A glutamate on one of the target's helices sits among several of the binder's side chains, at a site that combines charged helical surfaces with the edges of β-strands. The target is a divergent polysaccharide deacetylase family protein from Thermosulfurimonas, possibly a single domain of it, and the binder is a 68-residue miniprotein. Every structure and outcome here is computed, and no affinity has been measured.

Target sequence: MGQRPRLERAFFKLGLRLNFSFLPKAPFTARLAREAHERGFTVLVHLPMEAENGINPGPEALLVSMGEKEIRLKTQQLIALVPFAEGVNQHMGSLFSQDPLRMNWVMQEIKNKGMFFVDSKTTPHSVAPFVAEYLKIPFAQRDVFLDNNFKKEALENEFKHMLKRAREKGRLVVIAHPHPQTLELLRRHRQELLSEVRLVSIKDLVEVPP

Starting binder sequence: MDGQVIAVVEYDPEKAARSHERIARFAEEHPEIAERIKAELRAQSGSGSYDIDDYYIKVRQAMREVAQ

A model of the two together, with the target as the first chain:
Amino acid sequence: MGQRPRLERAFFKLGLRLNFSFLPKAPFTARLAREAHERGFTVLVHLPMEAENGINPGPEALLVSMGEKEIRLKTQQLIALVPFAEGVNQHMGSLFSQDPLRMNWVMQEIKNKGMFFVDSKTTPHSVAPFVAEYLKIPFAQRDVFLDNNFKKEALENEFKHMLKRAREKGRLVVIAHPHPQTLELLRRHRQELLSEVRLVSIKDLVEVPP
Amino acid sequence: MDGQVIAVVEYDPEKAARSHERIARFAEEHPEIAERIKAELRAQSGSGSYDIDDYYIKVRQAMREVAQ
């Protein structure tokens, strides 16, 4: 969130209790995060972290080449750019989230601000659950990416599969992206979604690990 | 390109039961509509059976159309 106000405001108006994670340096982040908060949505920081596949993370991303002082300072600066944020999840981060020392530095700064962490789980090797257990930070992990494939048939199949998994597990953390195809999927299936499930705030799901 | 949307999807068995009861009542009141939906789904599957969740979706759509 933070880049396309017309599209992103349409997600606010779906009549669904969603949670929104904003890129710190996107041009509309401060305004859209305030609007989301005023509408009663939970706001998160979408914190950029280095990925494995050499994708340019941009100049504001956390990199494994950075030392402790730089990572702690950059984390503090980036989370401060999203007003009303109560939690953080990573943007990309398939390389960075495998580094236990660097994740500890990041998640300690998040904890120091009284915020929770949601692991996007962009790699099966994420150490975020172990760091959360060590730091005792309120924590949750993604179960499903809804829209990895934007073809209509793939979106429809993943939506149905998500509902079946929610029935089996009771509760899922689902991550999606602010795209027109995802907006249309949610708009089209709003009544089906609300017929068998409740949508809850992520802050009511996160738990401090034992 | 993007931030993220996070949904916490919690299954509500009581809500689901109420929805299924409304579907069953509609099917009793409109048996021709319900049987047409089943026939369409069986034809699409190629096996003579259908996914119950597809049936629920189609009947909910019909319920909204009849209510207009």

That glutamate is the target's E196. In the starting model, binder residues 4 to 10 form a strand that pairs with the target's backbone, while the binder's first and third helices lie against the surface around E196. Each candidate mutates the running best, initially the starting design, and is compared with it.

## Candidate 1: S19A

The S19A variant, modelled in complex with the target, is seemingly a weaker binder. In the binder's first helix, S19 only grazes target S195, and alanine makes similarly little contact with S195 and E196. Nearby, however, binder D12, A16 and H20 lose contacts with E196, so removing the hydroxyl may alter how this helix sits. The starting design remains the running best.

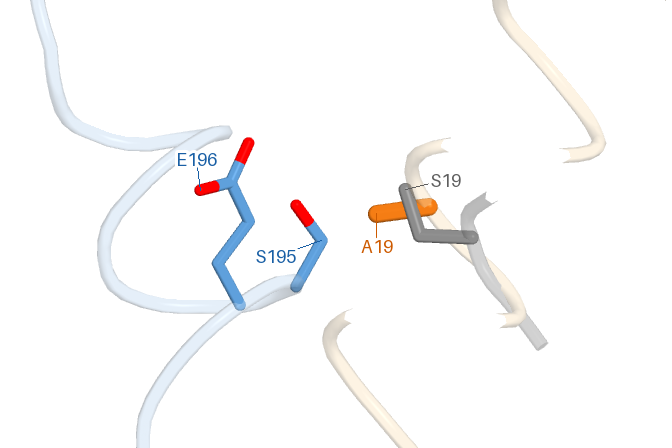
S19A beside target S195 and E196, with the old side chain in gray, the new one in orange and target residues in blue. These views use one predicted model apiece and draw its polar contacts as dashes; some don't hold up in repeat predictions, and the text doesn't count them.

## Candidate 2: D51Y

If D51Y is engineered into this binder, the target is predicted to find it a looser partner. D51, in a binder loop, forms a salt bridge with target K164. Tyrosine has no charge to offer the lysine and finds no lasting contact of its own, which probably explains the decline. The aspartate stays.

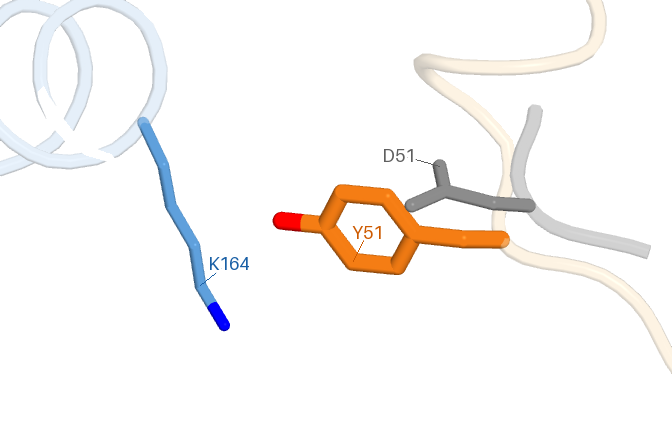
D51Y shown with target K164.

## Candidate 3: M1L/V9I

Provided M1L/V9I is present, the binder's modelled grip on the target will stay about the same. At the binder's N-terminus, leucine gains a backbone hydrogen bond to target Q3. In the strand, isoleucine keeps valine's backbone bond to target L172 and extends its packing beyond V197 and L199 to M162, A166, L172 and V174. This hydrophobic pocket seems to accept an extra carbon, but the pair brings no net benefit and is not carried forward.

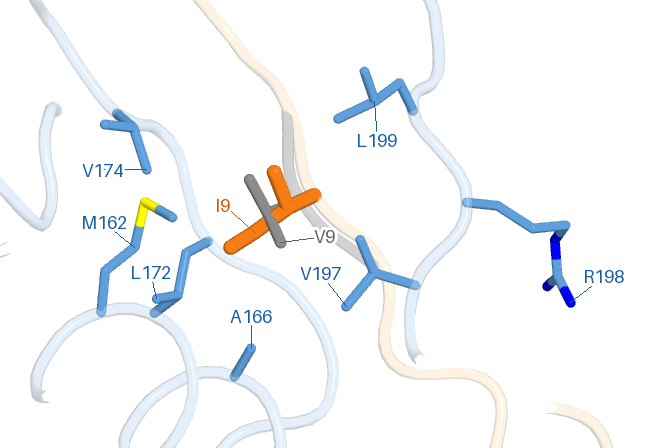
V9I among target M162, A166, L172, V174, V197 and L199.

## Candidate 4: Q4S/K15M

The Q4S/K15M double mutation boosts predicted affinity for the target. At the start of the binder's strand, serine keeps glutamine's hydrogen bonds to target S21 and N89 but gives up packing against H46 and I175. In the first helix, methionine trades lysine's hydrogen bonds to the backbone of target L194 and V197 for nonpolar contact with L194, S195 and V197. A compact polar group may suit the first site and an uncharged chain the second, though their contributions cannot be separated. This candidate becomes the running best.

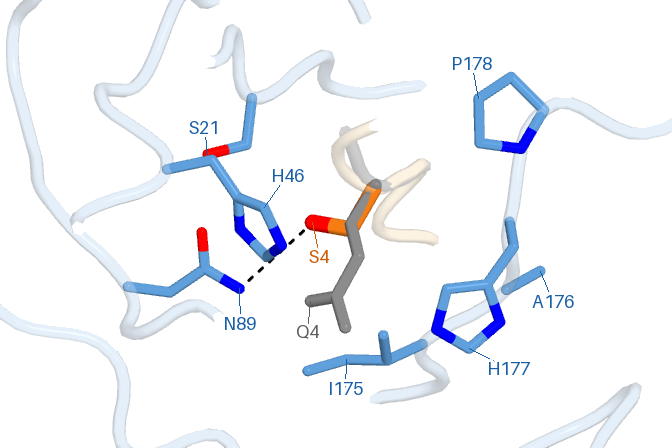
Q4S with target S21, H46, N89 and I175.

## Candidate 5: D2N

The D2N variant, modelled with the target, is seemingly no different as a binder. Both residues, in the binder's N-terminal loop, rest against target P178 and form a backbone hydrogen bond with target M1. Neither contact requires a charge, which may be why the amide serves equally well. The running best keeps D2.

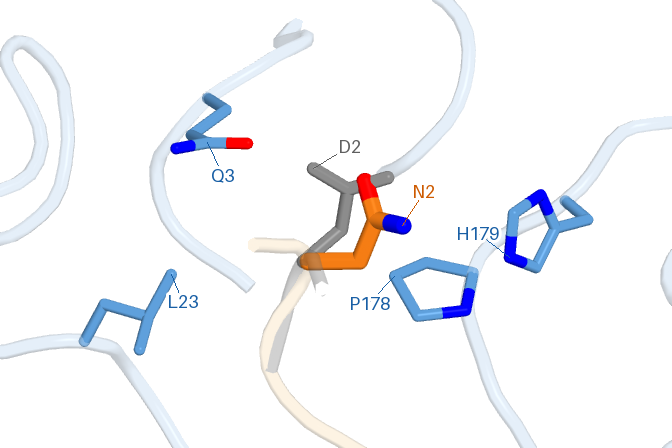
D2N near target Q3, L23, P178 and H179.

## Candidate 6: Y56I

If Y56I is introduced, the target is expected to find the binder a looser partner. Tyrosine and isoleucine alike only brush target E196 from the binder's third helix, so direct contacts explain little. Binder D51 does lose its salt bridge to target K164, suggesting that the aromatic ring helps position its surroundings. Y56 is retained.

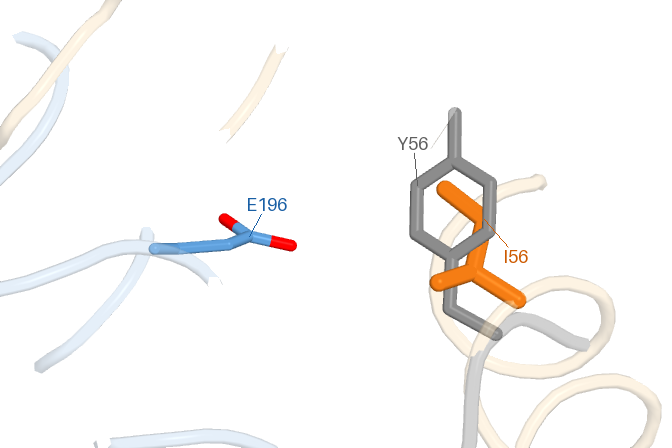
Y56I beside target E196.

## Candidate 7: V8A

Provided V8A is present, the binder's hold on the target is predicted to tighten. Alanine, in the middle of the binder's strand, keeps the backbone bond to target V200 and the packing against V200, I202 and L205, losing only the contact with R171. Its neighbours gain: binder I6 now touches target I202, V9 packs against L172, and E10 against V200. The smaller side chain plausibly lets the strand settle more snugly. V8A joins Q4S/K15M in the running best.

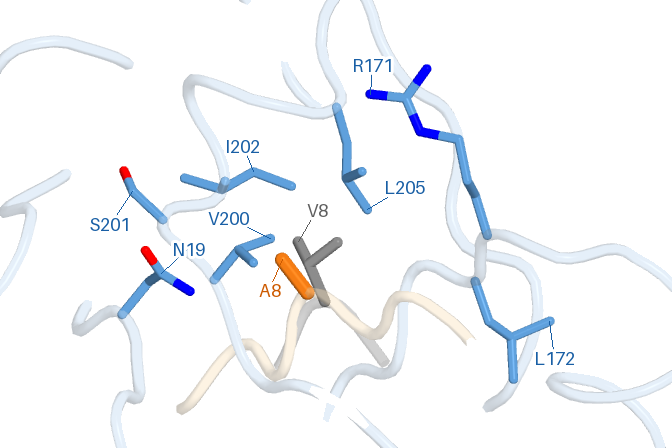
V8A with target R171, V200, I202 and L205.

## Candidate 8: A7V/E10G

The A7V/E10G pair severely compromises computed affinity. Valine keeps the strand's backbone bond to target V174 and adds packing against L18 and V174. Glycine keeps the backbone bond to target R198, but the glutamate's salt bridges to R171 and R198 disappear, along with its packing on V200 and L205. Losing an acid between two arginines is the likelier cause, and glycine also tends to destabilize strands, although crowding by valine cannot be excluded. Neither mutation is kept.

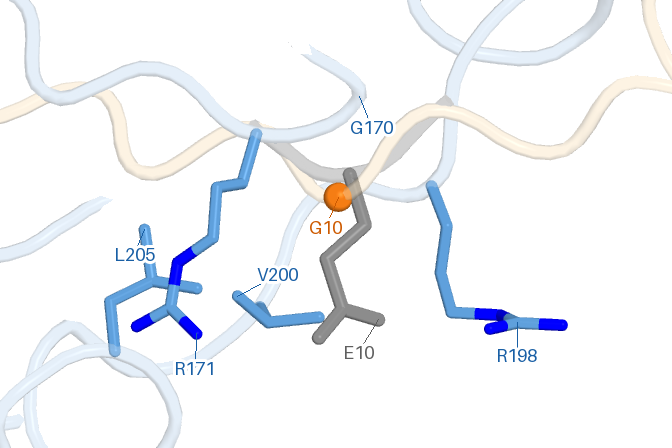
E10G with target R171, R198, V200 and L205.

## Candidate 9: Y11K/R60S

The Y11K/R60S variant is seemingly a far weaker binder, and modelling cannot place it reliably on the target. In the running best, Y11, just past the binder's strand, lies against target A166, R167 and G170, while R60 in the third helix forms salt bridges with target E192 and E196. Lysine would bring a positive charge near R167, and serine cannot form salt bridges. Either could be damaging, but no new contacts can be read from so uncertain a model. The pair is discarded.

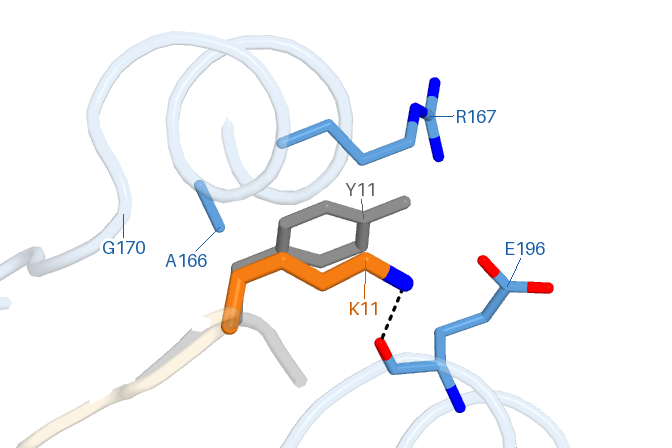
Y11K with target A166, R167, G170 and E196.

## Candidate 10: S49T

If S49T is engineered into the binder, the target should, by prediction, find it an essentially unchanged partner. Neither residue makes a persistent target contact from this binder loop, so the added methyl group probably has little to affect. The running best keeps serine.

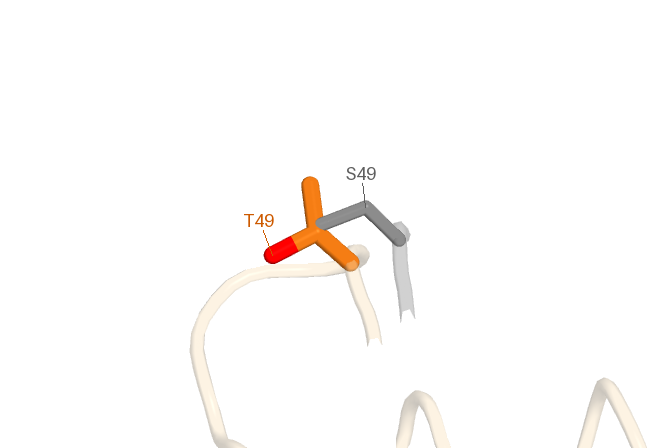
S49T, with no target residue close enough to be drawn.

## Candidate 11: S4E/A8V

With S4E/A8V present, the binder's modelled hold will loosen sharply. Glutamate keeps the hydrogen bonds to target S21 and N89 and reaches H46 and I175, as glutamine once did. Restoring valine recovers contact with target R171 but removes the three neighbouring contacts gained in candidate 7. That reversal probably accounts for part of the loss, and a partly buried charge at position 4 may add to it. S4 and A8 remain.

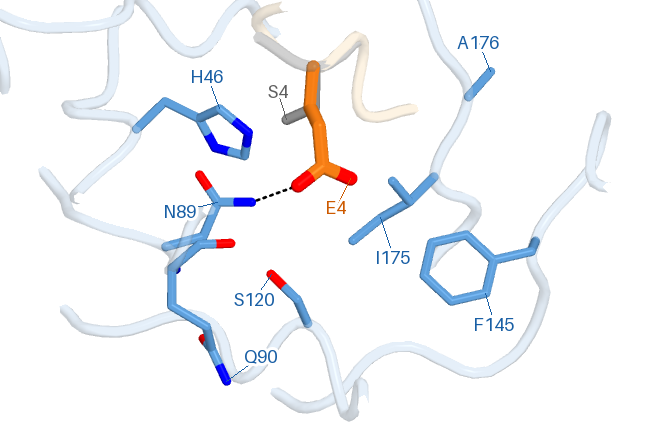
S4E with target H46, N89, I175 and their neighbours.

## Candidate 12: D54E/R60K

The D54E/R60K combination greatly reduces predicted affinity, although both mutations preserve charge. In the binder's third helix, E54 still packs against target K160 and forms a salt bridge with it. K60, however, exchanges arginine's salt bridges to target E192 and E196 for a hydrogen bond to S195. Binder H20 also loses E196, and D51 loses K164. Arginine's broad guanidinium group may span two acids in a way that lysine cannot, though D54E could share the blame. Both are dropped.

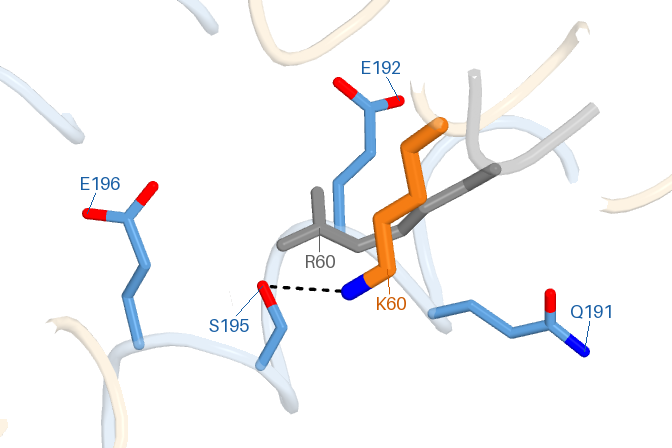
R60K with target Q191, E192, S195 and E196.

## Candidate 13: V9L/I57Y

The V9L/I57Y variant, in its modelled complex, appears to be a much weaker binder. Leucine keeps the strand's backbone bond to target L172 and extends its packing to M162, V174 and L199. In the third helix, tyrosine touches target H189 and E192 just as isoleucine did. Binder H20 loses its hold on E196, so added bulk may displace the helices, but the contacts do not show which mutation is responsible. The running best is unchanged.

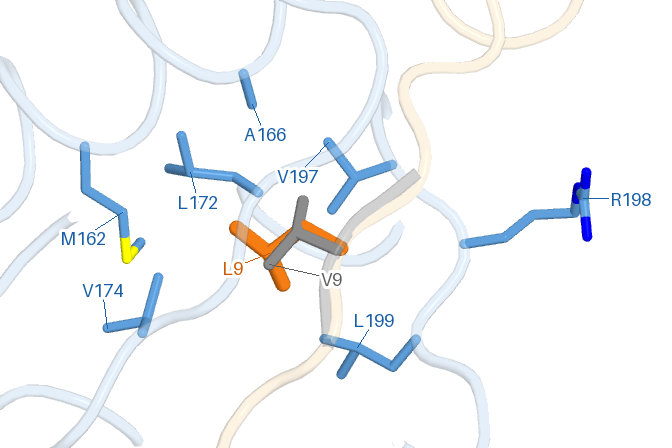
V9L among target M162, L172, V174, V197 and L199.

## Candidate 14: V9R/R60E

If V9R/R60E is built into the binder, the target is predicted to find it a far looser partner, with no dependable binding arrangement emerging. Arginine would put a charge where valine packs against target L172 and V197. Glutamate would face target E192 and E196, turning attraction into repulsion. Both are chemically unpromising, their effects cannot be told apart, and neither is kept.

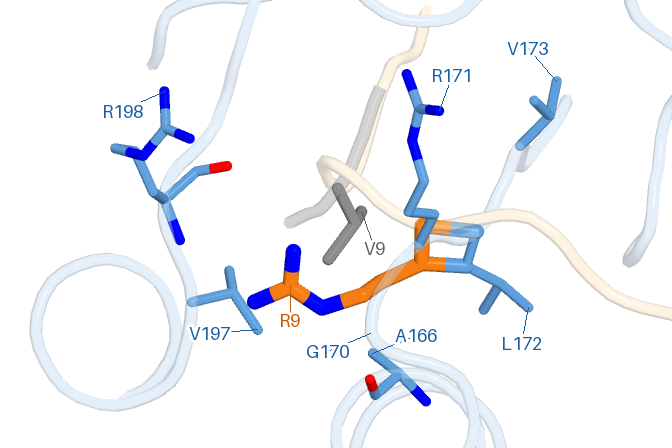
V9R with target L172, V197 and nearby residues.

## Candidate 15: M15N

Provided M15N is present, the binder's computed hold on the target will loosen greatly. Methionine in the first helix packs against target V197, whereas the shorter asparagine hydrogen-bonds to the backbone of L194 and S195. Binder S19, H20 and I57 also lose packing contacts. Lysine made backbone hydrogen bonds here too, so the comparison suggests that a long nonpolar chain is worth more than such bonds. M15 stays.

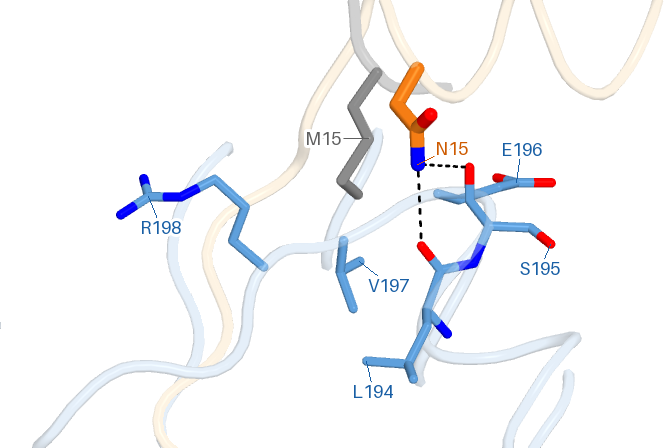
M15N with target L194, S195, E196 and V197.

## Candidate 16: V59A

The V59A mutation markedly compromises predicted affinity. Neither valine nor alanine makes sustained contact with the target, so the interface offers no direct explanation. Valine may support the binder's own fold from the third helix, an idea consistent with binder H20 and R60 both losing their packing against target E196. V59 is retained.

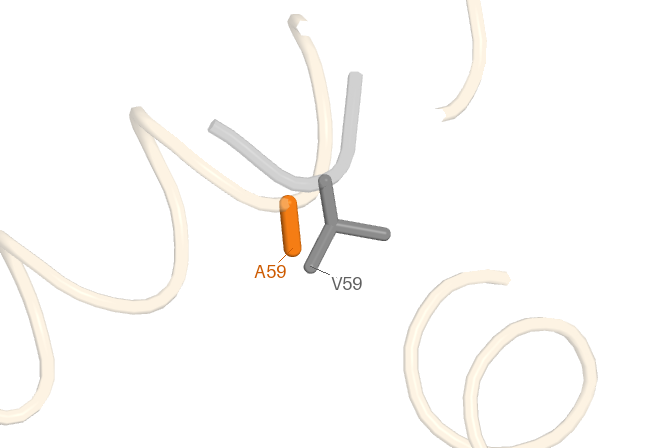
V59A, with no target residue near enough to be shown.

## Candidate 17: I57V/R60K

The I57V/R60K variant, modelled on the target, is seemingly a far weaker binder. The shorter valine loses target H189 and hardly reaches E192. Lysine hydrogen-bonds to target S195 and this time keeps a salt bridge to E196, but again misses E192. Both mutations thus loosen contact with the same glutamate, a plausible reason for the decline, and binder H20 lets go of E196 as well. Neither is carried forward.

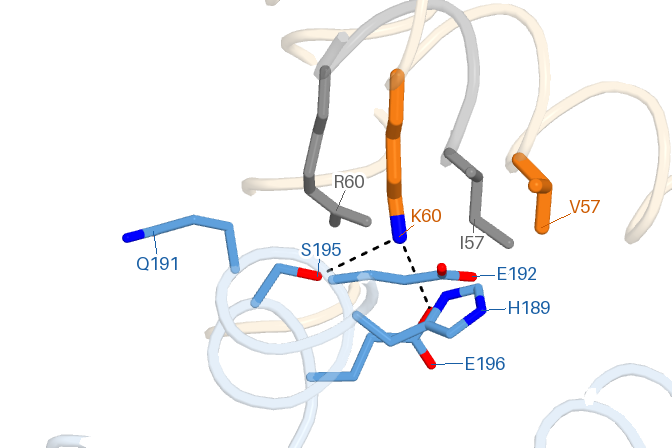
I57V/R60K with target H189, Q191, E192, S195 and E196.

## Candidate 18: G3S/R60Y

If G3S/R60Y is introduced, the target is expected to find the binder a much looser partner. In the binder's N-terminal loop, serine gains backbone hydrogen bonds to target H46 and N89 where glycine made only glancing contacts, while binder M1 and D2 lose contacts. Tyrosine packs against target E192 and S195 but forms neither of arginine's salt bridges. The missing charge is a likely cause, though the rearranged terminus may contribute. The pair is set aside.

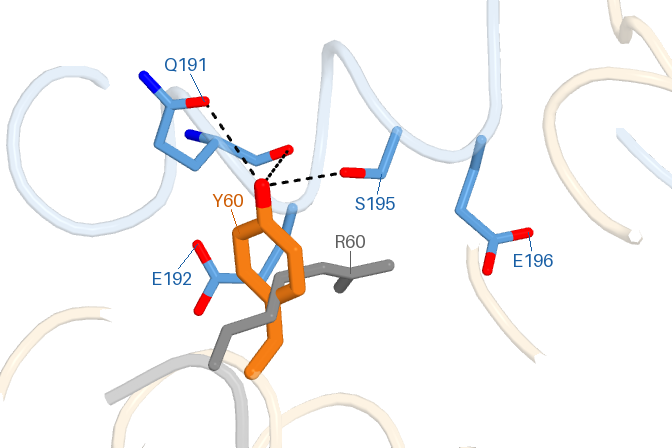
R60Y with target Q191, E192, S195 and E196.

## The final design

The best design overall is candidate 7, carrying Q4S/V8A/K15M. It is predicted to bind far better than the starting design, and its interface is modelled with confidence.

Final binder sequence: MDGSVIAAVEYDPEMAARSHERIARFAEEHPEIAERIKAELRAQSGSGSYDIDDYYIKVRQAMREVAQ

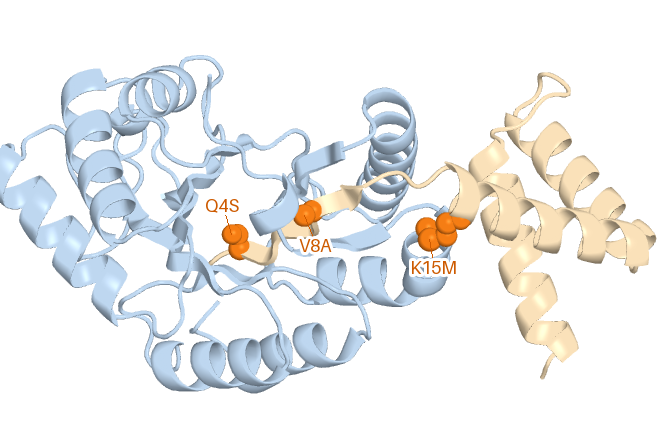
The final complex, with the target in pale blue, the binder in pale orange and side chains that differ from the start as orange spheres.

## What the target wants

The predictions favor a binder strand, residues 4 to 10, that pairs with the target's backbone and carries mostly compact side chains. Alanine is preferred to valine at binder position 8, and a small polar serine appears to suit position 4. Position 9 seems best served by a β-branched hydrophobic residue, and position 10 by an acid between target R171 and R198. Beyond the strand, the favored design lays Y11 against target A166 and R167, and a long nonpolar M15 against V197.

On the helical surface, the predictions favor complementary charges: binder D51, D53 and D54 facing target K160, K164 and R167, and R60 spanning target E192 and E196, with I57 packed alongside. Every candidate that replaces R60 fares far worse, though each also carries a second mutation.

The models argue against removing these salt bridges, placing charge in the hydrophobic pocket at position 9, or putting a short polar residue at position 15. They also favor keeping binder S19, Y56 and V59, which have little or no target contact but may hold the contacting residues in place.